# Mutating an antibody Fv against a DUF1508 domain-containing protein

The target was a DUF1508 domain-containing protein from Cytophagales.

Target sequence: MGKFKVFKSTVNQQYFFRFNASNGEQILSSEMYTTKQNCYNGIAAVKSRAPYDSAYLRIDNPLDYRFNMISTNYQVIARSSEGYTTKVNRENAIGVVKNEAPTAPIEDLS

Starting Fv: VH: EVQLVESGGGLIQPGGSLRLSCAASGFTERSYRSSWVRQAPGKGLEWVSVIYASGRIYYADSVKGRFTISRDNSKNTLYLQMSSLRAEDTAVYYCARISSSDEEYWGQGTMVTVSS VL: DIQMTQSPFTLSASVGDRVTITCRASQSIYNDLNWYQQKPGKAPKLLIYAAFVLQSGVPSRFSGSESGTDFTLTISSLQPEDFATYYCQQDWGVSYTFGQGTKVEIK

Here is the predicted structure of the unmutated complex.
């Protein structure tokens, strides 16, 4: 089962989330949020946008293929946690987000 | 008890080959990445290679083309096949893995000495 | 490869001191930065991941921060067991480079 994890920085009291696929692999990382509620709103945005291919802005560099997830007004809501050495591997990761993120539970580790 | 144990180190001549193993026991969670890290005597840490749950593999430039990371999930074992060994490959080789709960585990290391 | 430049190379301190170690990435790595502690003859130990998050069992005197591509490990009050070598590592790129290390020694 895919999973969102919420973390808190003890230094500046800010929050961020990561999304892990069912195989445990980390796929998405968020920006820092000043409140936990905004972090949860970011997760909700990922969940609602995940099924739509238009939510994925692909970033192509040789041997380092990445993507950002974007809102309908083109704000970045999450980034791929890693680079993929092939386009196929990046597209497989996007497919996992599409399939698993909409129903993934949240593990609040803050 | 969660444990990683490296083996297969030893003394080898330049140009030789060696296969390192890292046996894992006591793990109940899947690992999302497993890696090899080496440390030459008296020197700092150097990342060598990583393999992800998805099967993605990356290598440091210094070993690319000479070393091959692999795993056998049925034996819960990580491997590093080293070939065309050079004196600068002399190091303690550690395996490490990160579980899906973000816990990181390290083995004790195995020494590889490349010398005539 | 993404280069990680650590400073200082060596740091002398007394028990109770506040110790700060810095690491600069050669490009943006977001918060994909880990801090390790290594004592002689031992495997490295993860202290901090994601620039900020303490690993399980790590004392609260350790903390991490970031500003752009500059990352900081702070020990708020140095203890005898904290004399060790500290490494940063980035895991954002397709190679996972370490800094060269900072040895914290008894003054």
């Amino acid at each position: 089962m895919g999973k969102f994890k919420v973390f808190k920085s003890t230094v500046n009291q800010q929050y961020f989330f990561r999304f892990n696929a069912s195989n445990g692999e980390q796929i998405l990382s968020s920006e820092m949020y000043t409140t936990k509620q905004n972090c949860y709103n970011g997760i909700a945005a990922v969940k609602s946008r995940a099924p739509y291919d238009s939510a994925y802005l692909r970033i192509d560099n040789p041997l380092d293929y990445r993507f950002n997830m974007i809102s309908t007004n083109y704000q970045v809501i999450a980034r791929s946690s890693e680079g993929y050495t092939t386009k196929v591997n990046r597209e497989n990761a996007i497919g996992v987000v599409k399939n698993e993120a909409p129903t993934a539970p949240i593990e609040d580790l803050s | 008890e969660v444990q990683l144990v490296e083996s297969g180190g030893g003394l080898i001549q330049p140009g030789g080959s060696l296969r390192l193993s890292c046996a894992a026991s006591g793990f109940t969670e899947r690992s999302y990445r497993s890696s090899w890290v080496r440390q030459a005597p008296g020197k700092g840490l150097e990342w060598v290679s990583v393999i992800y749950a998805s099967g993605r593999i990356y290598y440091a430039d210094s070993v690319k083309g000479r070393f091959t990371i692999s795993r056998d999930n049925s034996k819960n074992t990580l491997y590093l096949q080293m070939s065309s060994l050079r004196a600068e490959d002399t190091a303690v080789y550690y395996c490490a893995r990160i579980s899906s709960s973000d816990e990181e585990y390290w083995g004790q290391g195995t020494m590889v000495t490349v010398s005539s | 490869d993404i280069q990680m430049t650590q400073s200082p190379f060596t740091l002398s301190a007394s028990v109770g001191d506040r110790v700060t170690i810095t690491c600069r990435a050669s490009q943006s790595i977001y918060n994909d930065l880990n801090w390790y502690q290594q004592k002689p003859g031992k495997a490295p130990k993860l202290l901090i991941y994601a620039a900020f998050v303490l690993q399980s069992g790590v004392p609260s005197r350790f903390s991490g921060s970031e500003s752009g591509t500059d990352f900081t490990l702070t020990i708020s009050s140095l203890q005898p067991e904290d004399f060790a070598t500290y490494y940063c590592q980035q895991d954002w790129g397709v190679s996972y480079t370490f800094g060269q290390g900072t040895k914290v020694e008894i003054k």

All structures here were modelled, and the binding outcomes drawn from them are predictions rather than measurements. Numbering is sequential along each chain; binder residues are marked VH or VL, and unmarked residues are the target's.

1. According to the prediction, the candidate with glutamine in place of VH Ala53, tyrosine in place of VH Arg56 and alanine in place of VL Tyr96 bound far worse than the start. No reliable pose emerged. The original residues had supplied packing against Asn23, salt bridges to Glu25 and Glu82, and a hydrogen bond to Glu82, respectively. Removing partners from these acids was a plausible cause.

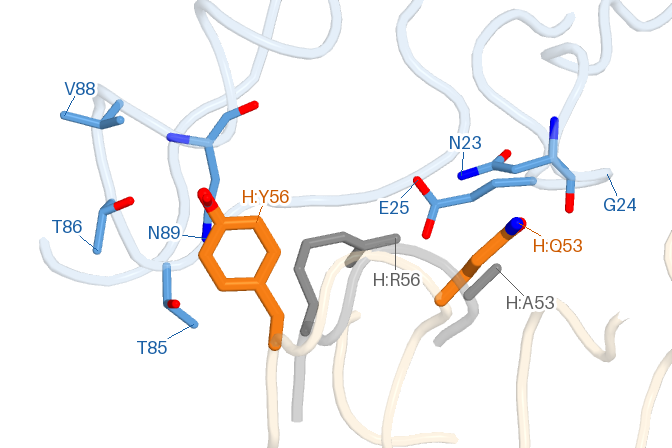
VH Arg56 to tyrosine and VH Ala53 to glutamine, overlaid on the earlier pose near Asn23, Glu25 and Asn89, with old side chains gray, new ones orange and target residues blue. Here and below, any dashes link polar atoms that lie close in one sampled model; only those that persist from model to model count as bonds in the text.

2. With phenylalanine in place of VH Ser31, aspartate in place of VH Ser100 and arginine in place of VL Ser95, predicted binding stayed about where it was. The aspartate kept the hydrogen bond to Lys5, which ran through the backbone, and the other two positions made no lasting contact before or after. VH Arg30 gained contacts with Ser22 and Asn23, to no evident net benefit.

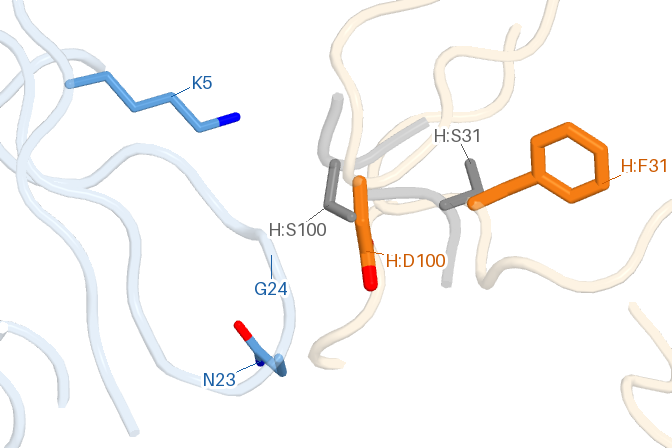
VH Ser100 to aspartate and VH Ser31 to phenylalanine, with Lys5, Asn23 and Gly24.

3. The form with proline in place of VH Ser100 and arginine in place of VL Tyr49 was predicted to grip far less tightly. Its placement was uncertain. Proline constrains the backbone and lacks an amide hydrogen, so it may have disturbed the bond to Lys5, while arginine removed an aromatic ring that had rested against Phe7.

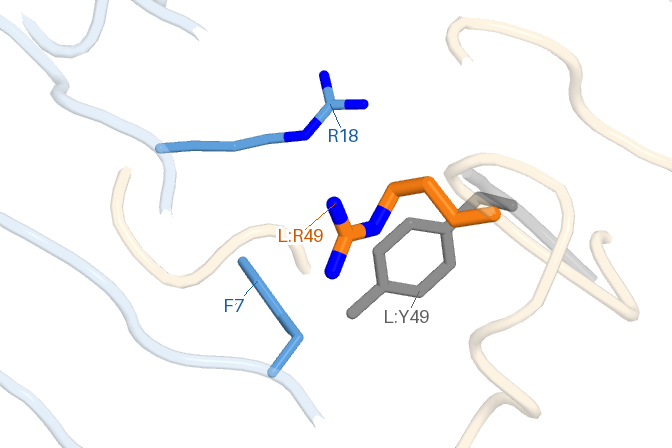
VL Tyr49 to arginine, with Phe7 and Arg18.

4. Given leucine in place of VH Ser100 and glutamine in place of VH Asp102, the Fv was expected to bind much less strongly. It found no convincing pose. Both original residues had held Lys5, through a backbone hydrogen bond and a salt bridge respectively. Neutral glutamine cannot reproduce that charge pairing, though leucine's bulk may also have contributed.

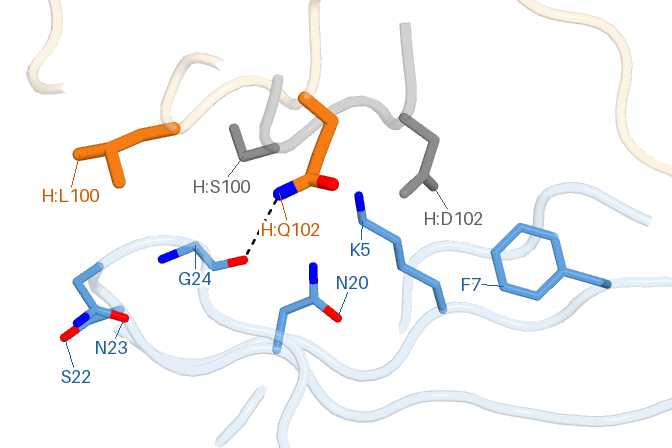
VH Ser100 to leucine and VH Asp102 to glutamine, with Lys5, Phe7 and Asn20.

5. Glycine in place of VH Ser54 destabilized the modelled complex. The serine had hydrogen-bonded to Glu25, and the candidate could not be placed with confidence. Glycine has no hydroxyl and makes a loop more flexible, and either could explain the loss.

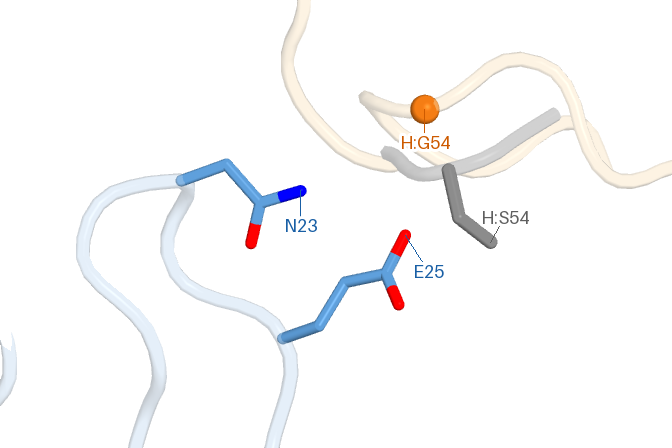
VH Ser54 to glycine, with Asn23 and Glu25.

6. Engineered into the running best, glutamine in place of VL Tyr30, tyrosine in place of VL Val53 and leucine in place of VL Gly93 greatly loosened predicted binding. No dependable pose remained. VL Tyr30 had lain against Arg79, VL Val53 had nestled against Phe7 and Phe16, and VL Gly93 had only grazed Arg66. The lost ring or the added bulk could have been responsible.

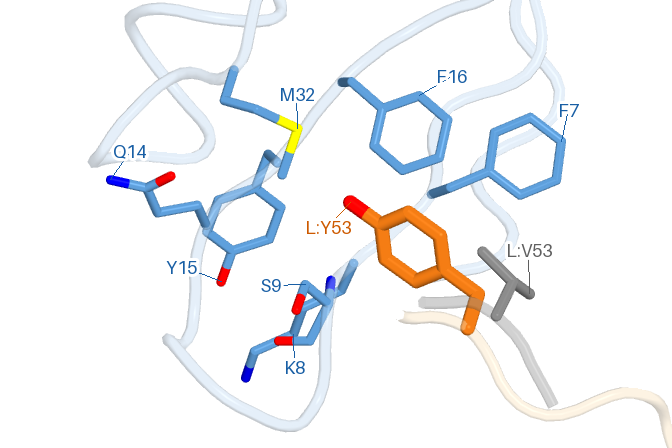
VL Val53 to tyrosine, overlaid on the earlier pose, with Phe7, Ser9, Phe16 and Met32.

7. The candidate with tryptophan in place of VH Tyr32 and tyrosine in place of VH Arg56 was predicted to bind far worse. Its pose was unresolved. VH Tyr32 had covered Gly24 and Glu25, while VH Arg56 had bridged both glutamates and leaned on Tyr84 and Asn89. This second setback with tyrosine at VH 56 suggested that the charge mattered, although the mutation was never tested alone.

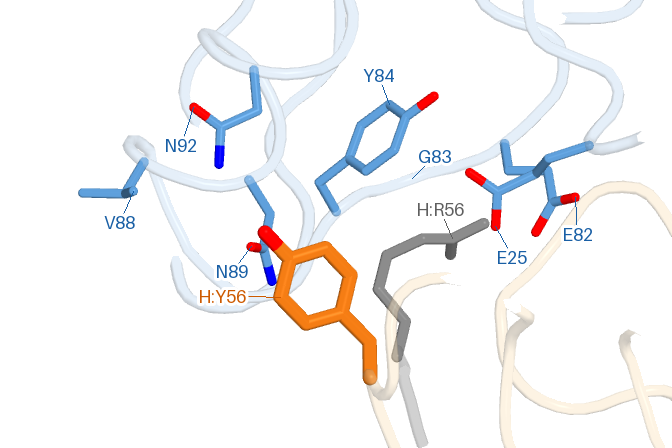
VH Arg56 to tyrosine, overlaid on the earlier pose, with Glu25, Glu82, Tyr84 and Asn89.

8. With lysine in place of VH Tyr52, computed binding got better, and the candidate became the running best. The tyrosine had packed against Glu25 and Glu82 and hydrogen-bonded to the latter. Lysine still touched Glu25 but formed a salt bridge with Glu82. A second positive charge beside VH Arg56 apparently suited this acidic patch better than a neutral ring.

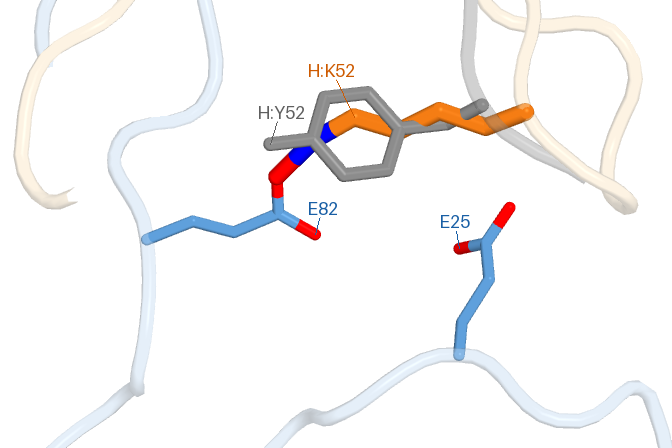
VH Tyr52 to lysine, with Glu25 and Glu82.

9. The form with threonine in place of VH Arg30 and aspartates in place of VH Ser100 and VH Ser101 gripped less tightly in the prediction. Threonine lost the arginine's contacts with Asn23 and the Ser22 backbone. VH Asp100 made a backbone hydrogen bond to Lys5, which the serine now only brushed, and VH Asp101 found no partner. Bonding from VH Ala53 to Glu25 and packing of VL Val94 on Thr85 also disappeared, so the losses seemed to outweigh the gain.

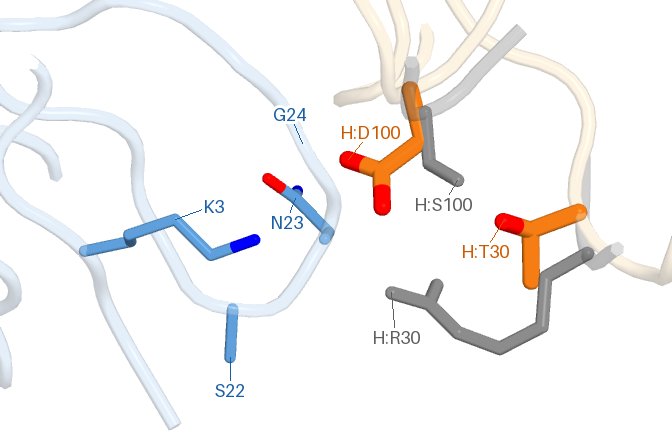
VH Arg30 to threonine and VH Ser100 to aspartate, with Lys3, Ser22, Asn23 and Gly24.

10. Given lysine in place of VH Arg30, arginine in place of VH Ile98 and serine in place of VL Gly93, the Fv was expected to bind more strongly, and all three were carried forward. Lysine kept the packing on Asn23 but not the bond to Ser22. VH 98 stayed out of steady contact, and VL 93 still just skimmed Arg66. VH Lys52 and VL Val94 even lost some packing, so the contacts did not explain the improvement.

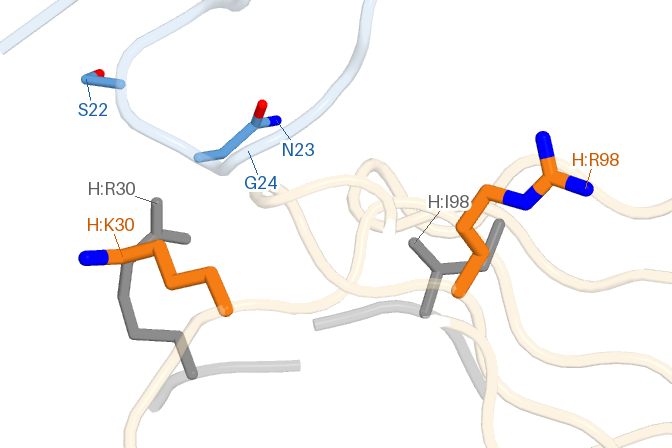
VH Arg30 to lysine and VH Ile98 to arginine, with the earlier binder overlaid on the new pose near Ser22, Asn23 and Gly24.

11. Histidine in place of VH Ala53, together with lysine in place of VH Ser54, severely destabilized the predicted complex. No credible pose was found. Both small residues had bonded to Glu25 through their backbones, with the serine adding its hydroxyl and the alanine lying against Asn23 and Glu25. Larger side chains probably crowded this close approach, even with a charge complementary to the glutamate.

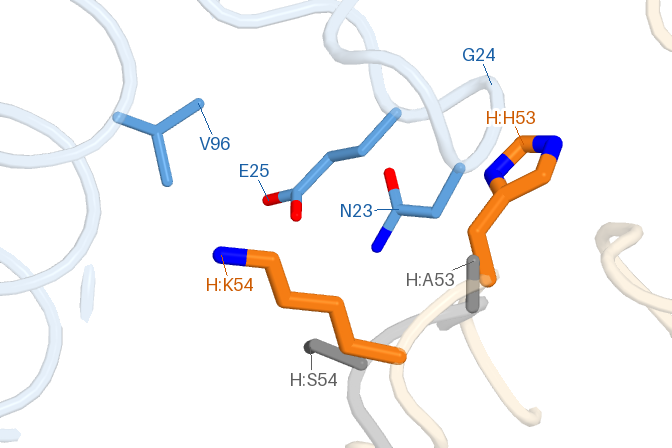
VH Ala53 to histidine and VH Ser54 to lysine, with Asn23, Gly24 and Glu25.

12. Engineered into the current running best, glycine in place of VH Ser54 loosened predicted binding. This time the pose held: the backbone hydrogen bond to Glu25 survived, but the side-chain bond was gone. That pointed to the hydroxyl as a contributor, consistent with candidate 5.

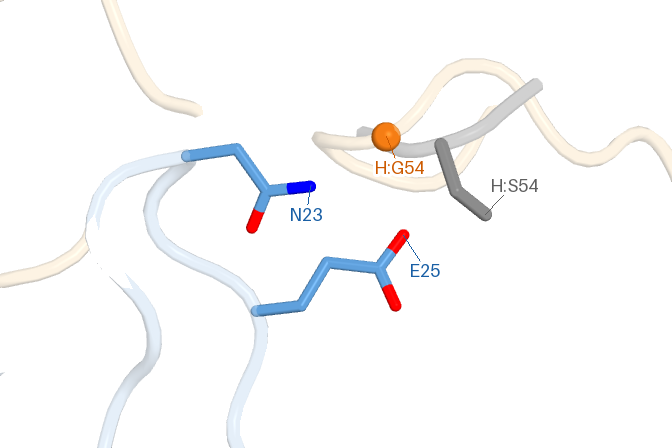
VH Ser54 to glycine, beside Asn23 and Glu25.

13. According to the prediction, the candidate with threonine in place of VH Ser100 and alanine in place of VL Trp92 bound far worse. It had no trustworthy pose. The serine had contacted Lys5 and Gly24, and the tryptophan had packed against Arg66 while bonding to it through the backbone. Losing the large ring seemed the likelier cause, but threonine's branching could not be excluded.

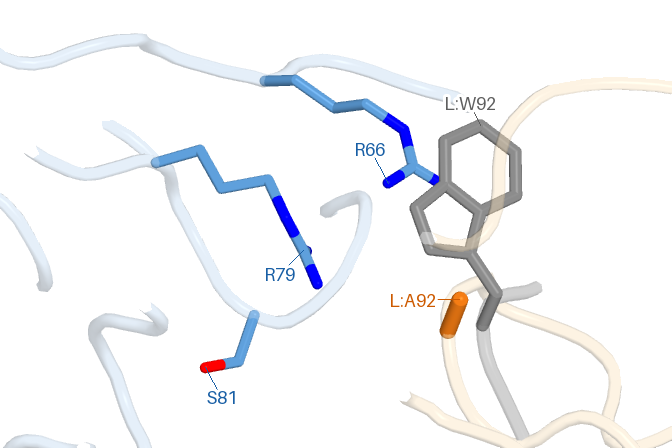
VL Trp92 to alanine, with Arg66, Arg79 and Ser81.

14. With glutamine in place of VH Lys30, predicted binding hardly moved, and lysine was retained. Glutamine packed against Asn23 as lysine had. Since the shorter threonine had lost that contact, reach appeared to matter more here than charge.

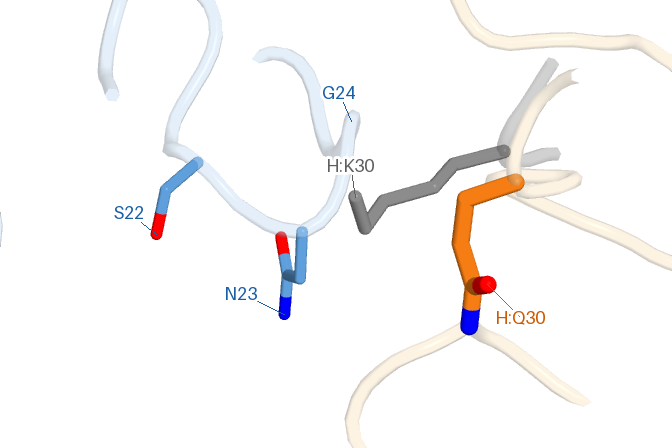
VH Lys30 to glutamine, with Ser22, Asn23 and Gly24.

15. The form with phenylalanine in place of VH Ser31 and arginine in place of VL Ser95 was predicted to grip more tightly and became the running best. Neither new side chain touched the target consistently, and VH Ser31 had only grazed Asn23. VL Val94 gained packing against Glu82, hinting at an indirect effect. The same pair had brought no gain in candidate 2, alongside VH Asp100 and on a different background, so context evidently mattered.

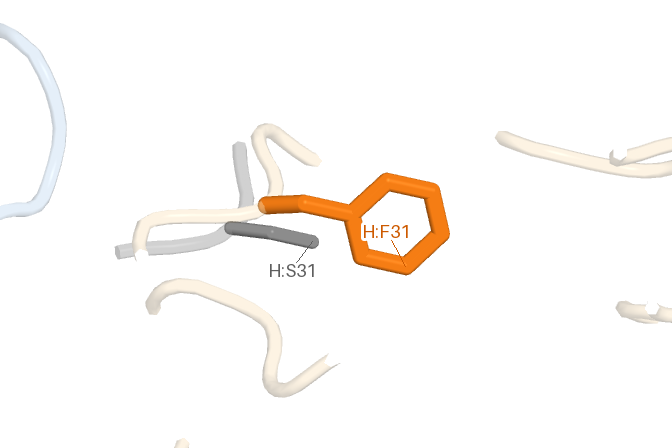
VH Ser31 to phenylalanine, with no target residue close enough to be drawn.

16. Given asparagine in place of both VH Ala53 and VL Tyr30, the Fv was expected to bind much less strongly. VH Asn53 kept the Glu25 contacts and traded packing on Asn23 for a hydrogen bond to its backbone. VL Asn30 left Arg79 and only brushed the target's Ser29 and Ser30. The salt bridge from VL Asp32 to Arg79 vanished, as did packing of VH Tyr32 on Gln26. The ring of VL Tyr30 may have held Arg79 in position, though the two mutations were not separated.

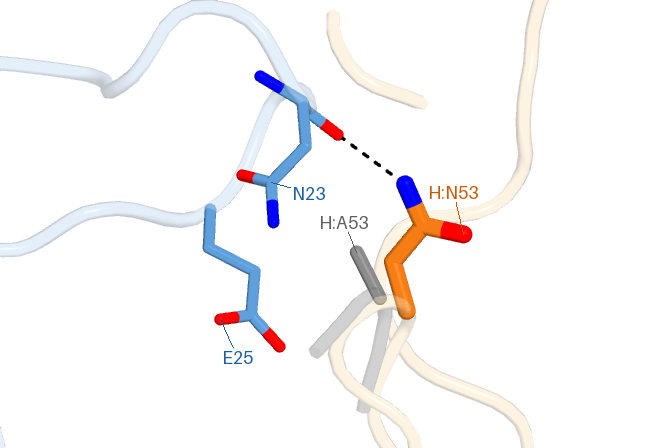
VH Ala53 to asparagine, with Asn23 and Glu25.

The best design was candidate 15, with a confidently modelled interface and far better predicted binding than the start. It had acquired VH Lys30, Phe31, Lys52 and Arg98, and VL Ser93 and Arg95.

Final Fv: VH: EVQLVESGGGLIQPGGSLRLSCAASGFTEKFYRSSWVRQAPGKGLEWVSVIKASGRIYYADSVKGRFTISRDNSKNTLYLQMSSLRAEDTAVYYCARRSSSDEEYWGQGTMVTVSS VL: DIQMTQSPFTLSASVGDRVTITCRASQSIYNDLNWYQQKPGKAPKLLIYAAFVLQSGVPSRFSGSESGTDFTLTISSLQPEDFATYYCQQDWSVRYTFGQGTKVEIK

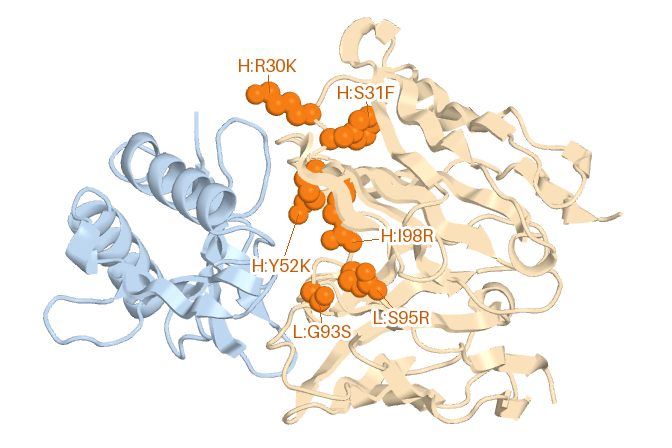
The whole final complex, target pale blue and binder pale orange, with side chains that differ from the start as orange spheres.

Against this target, the predictions favored positive charges at VH 52 and 56 facing Glu82 and Glu25, with lysine at VH 52 the only gain traced to a single mutation. They also favored small residues at VH 53 and 54, the latter with a hydroxyl for Glu25, and a long side chain at VH 30 to reach Asn23. The target's basic residues were met by acids: VH Asp102 for Lys5, and VL Asp32 for Arg18 and Arg79. The rings of VL Tyr30 and VL Trp92 covered Arg79 and Arg66, VH Tyr32 lay over Gly24 to Gln26, and VL Tyr49, Ala50 and Val53 packed against Phe7 and Phe16.

The predictions argued against glycine at VH 54 and, less firmly because those mutations came in groups, against removing salt bridges, shrinking the VL aromatics, enlarging VH 53 or VL 53, and placing proline, leucine or threonine at VH 100.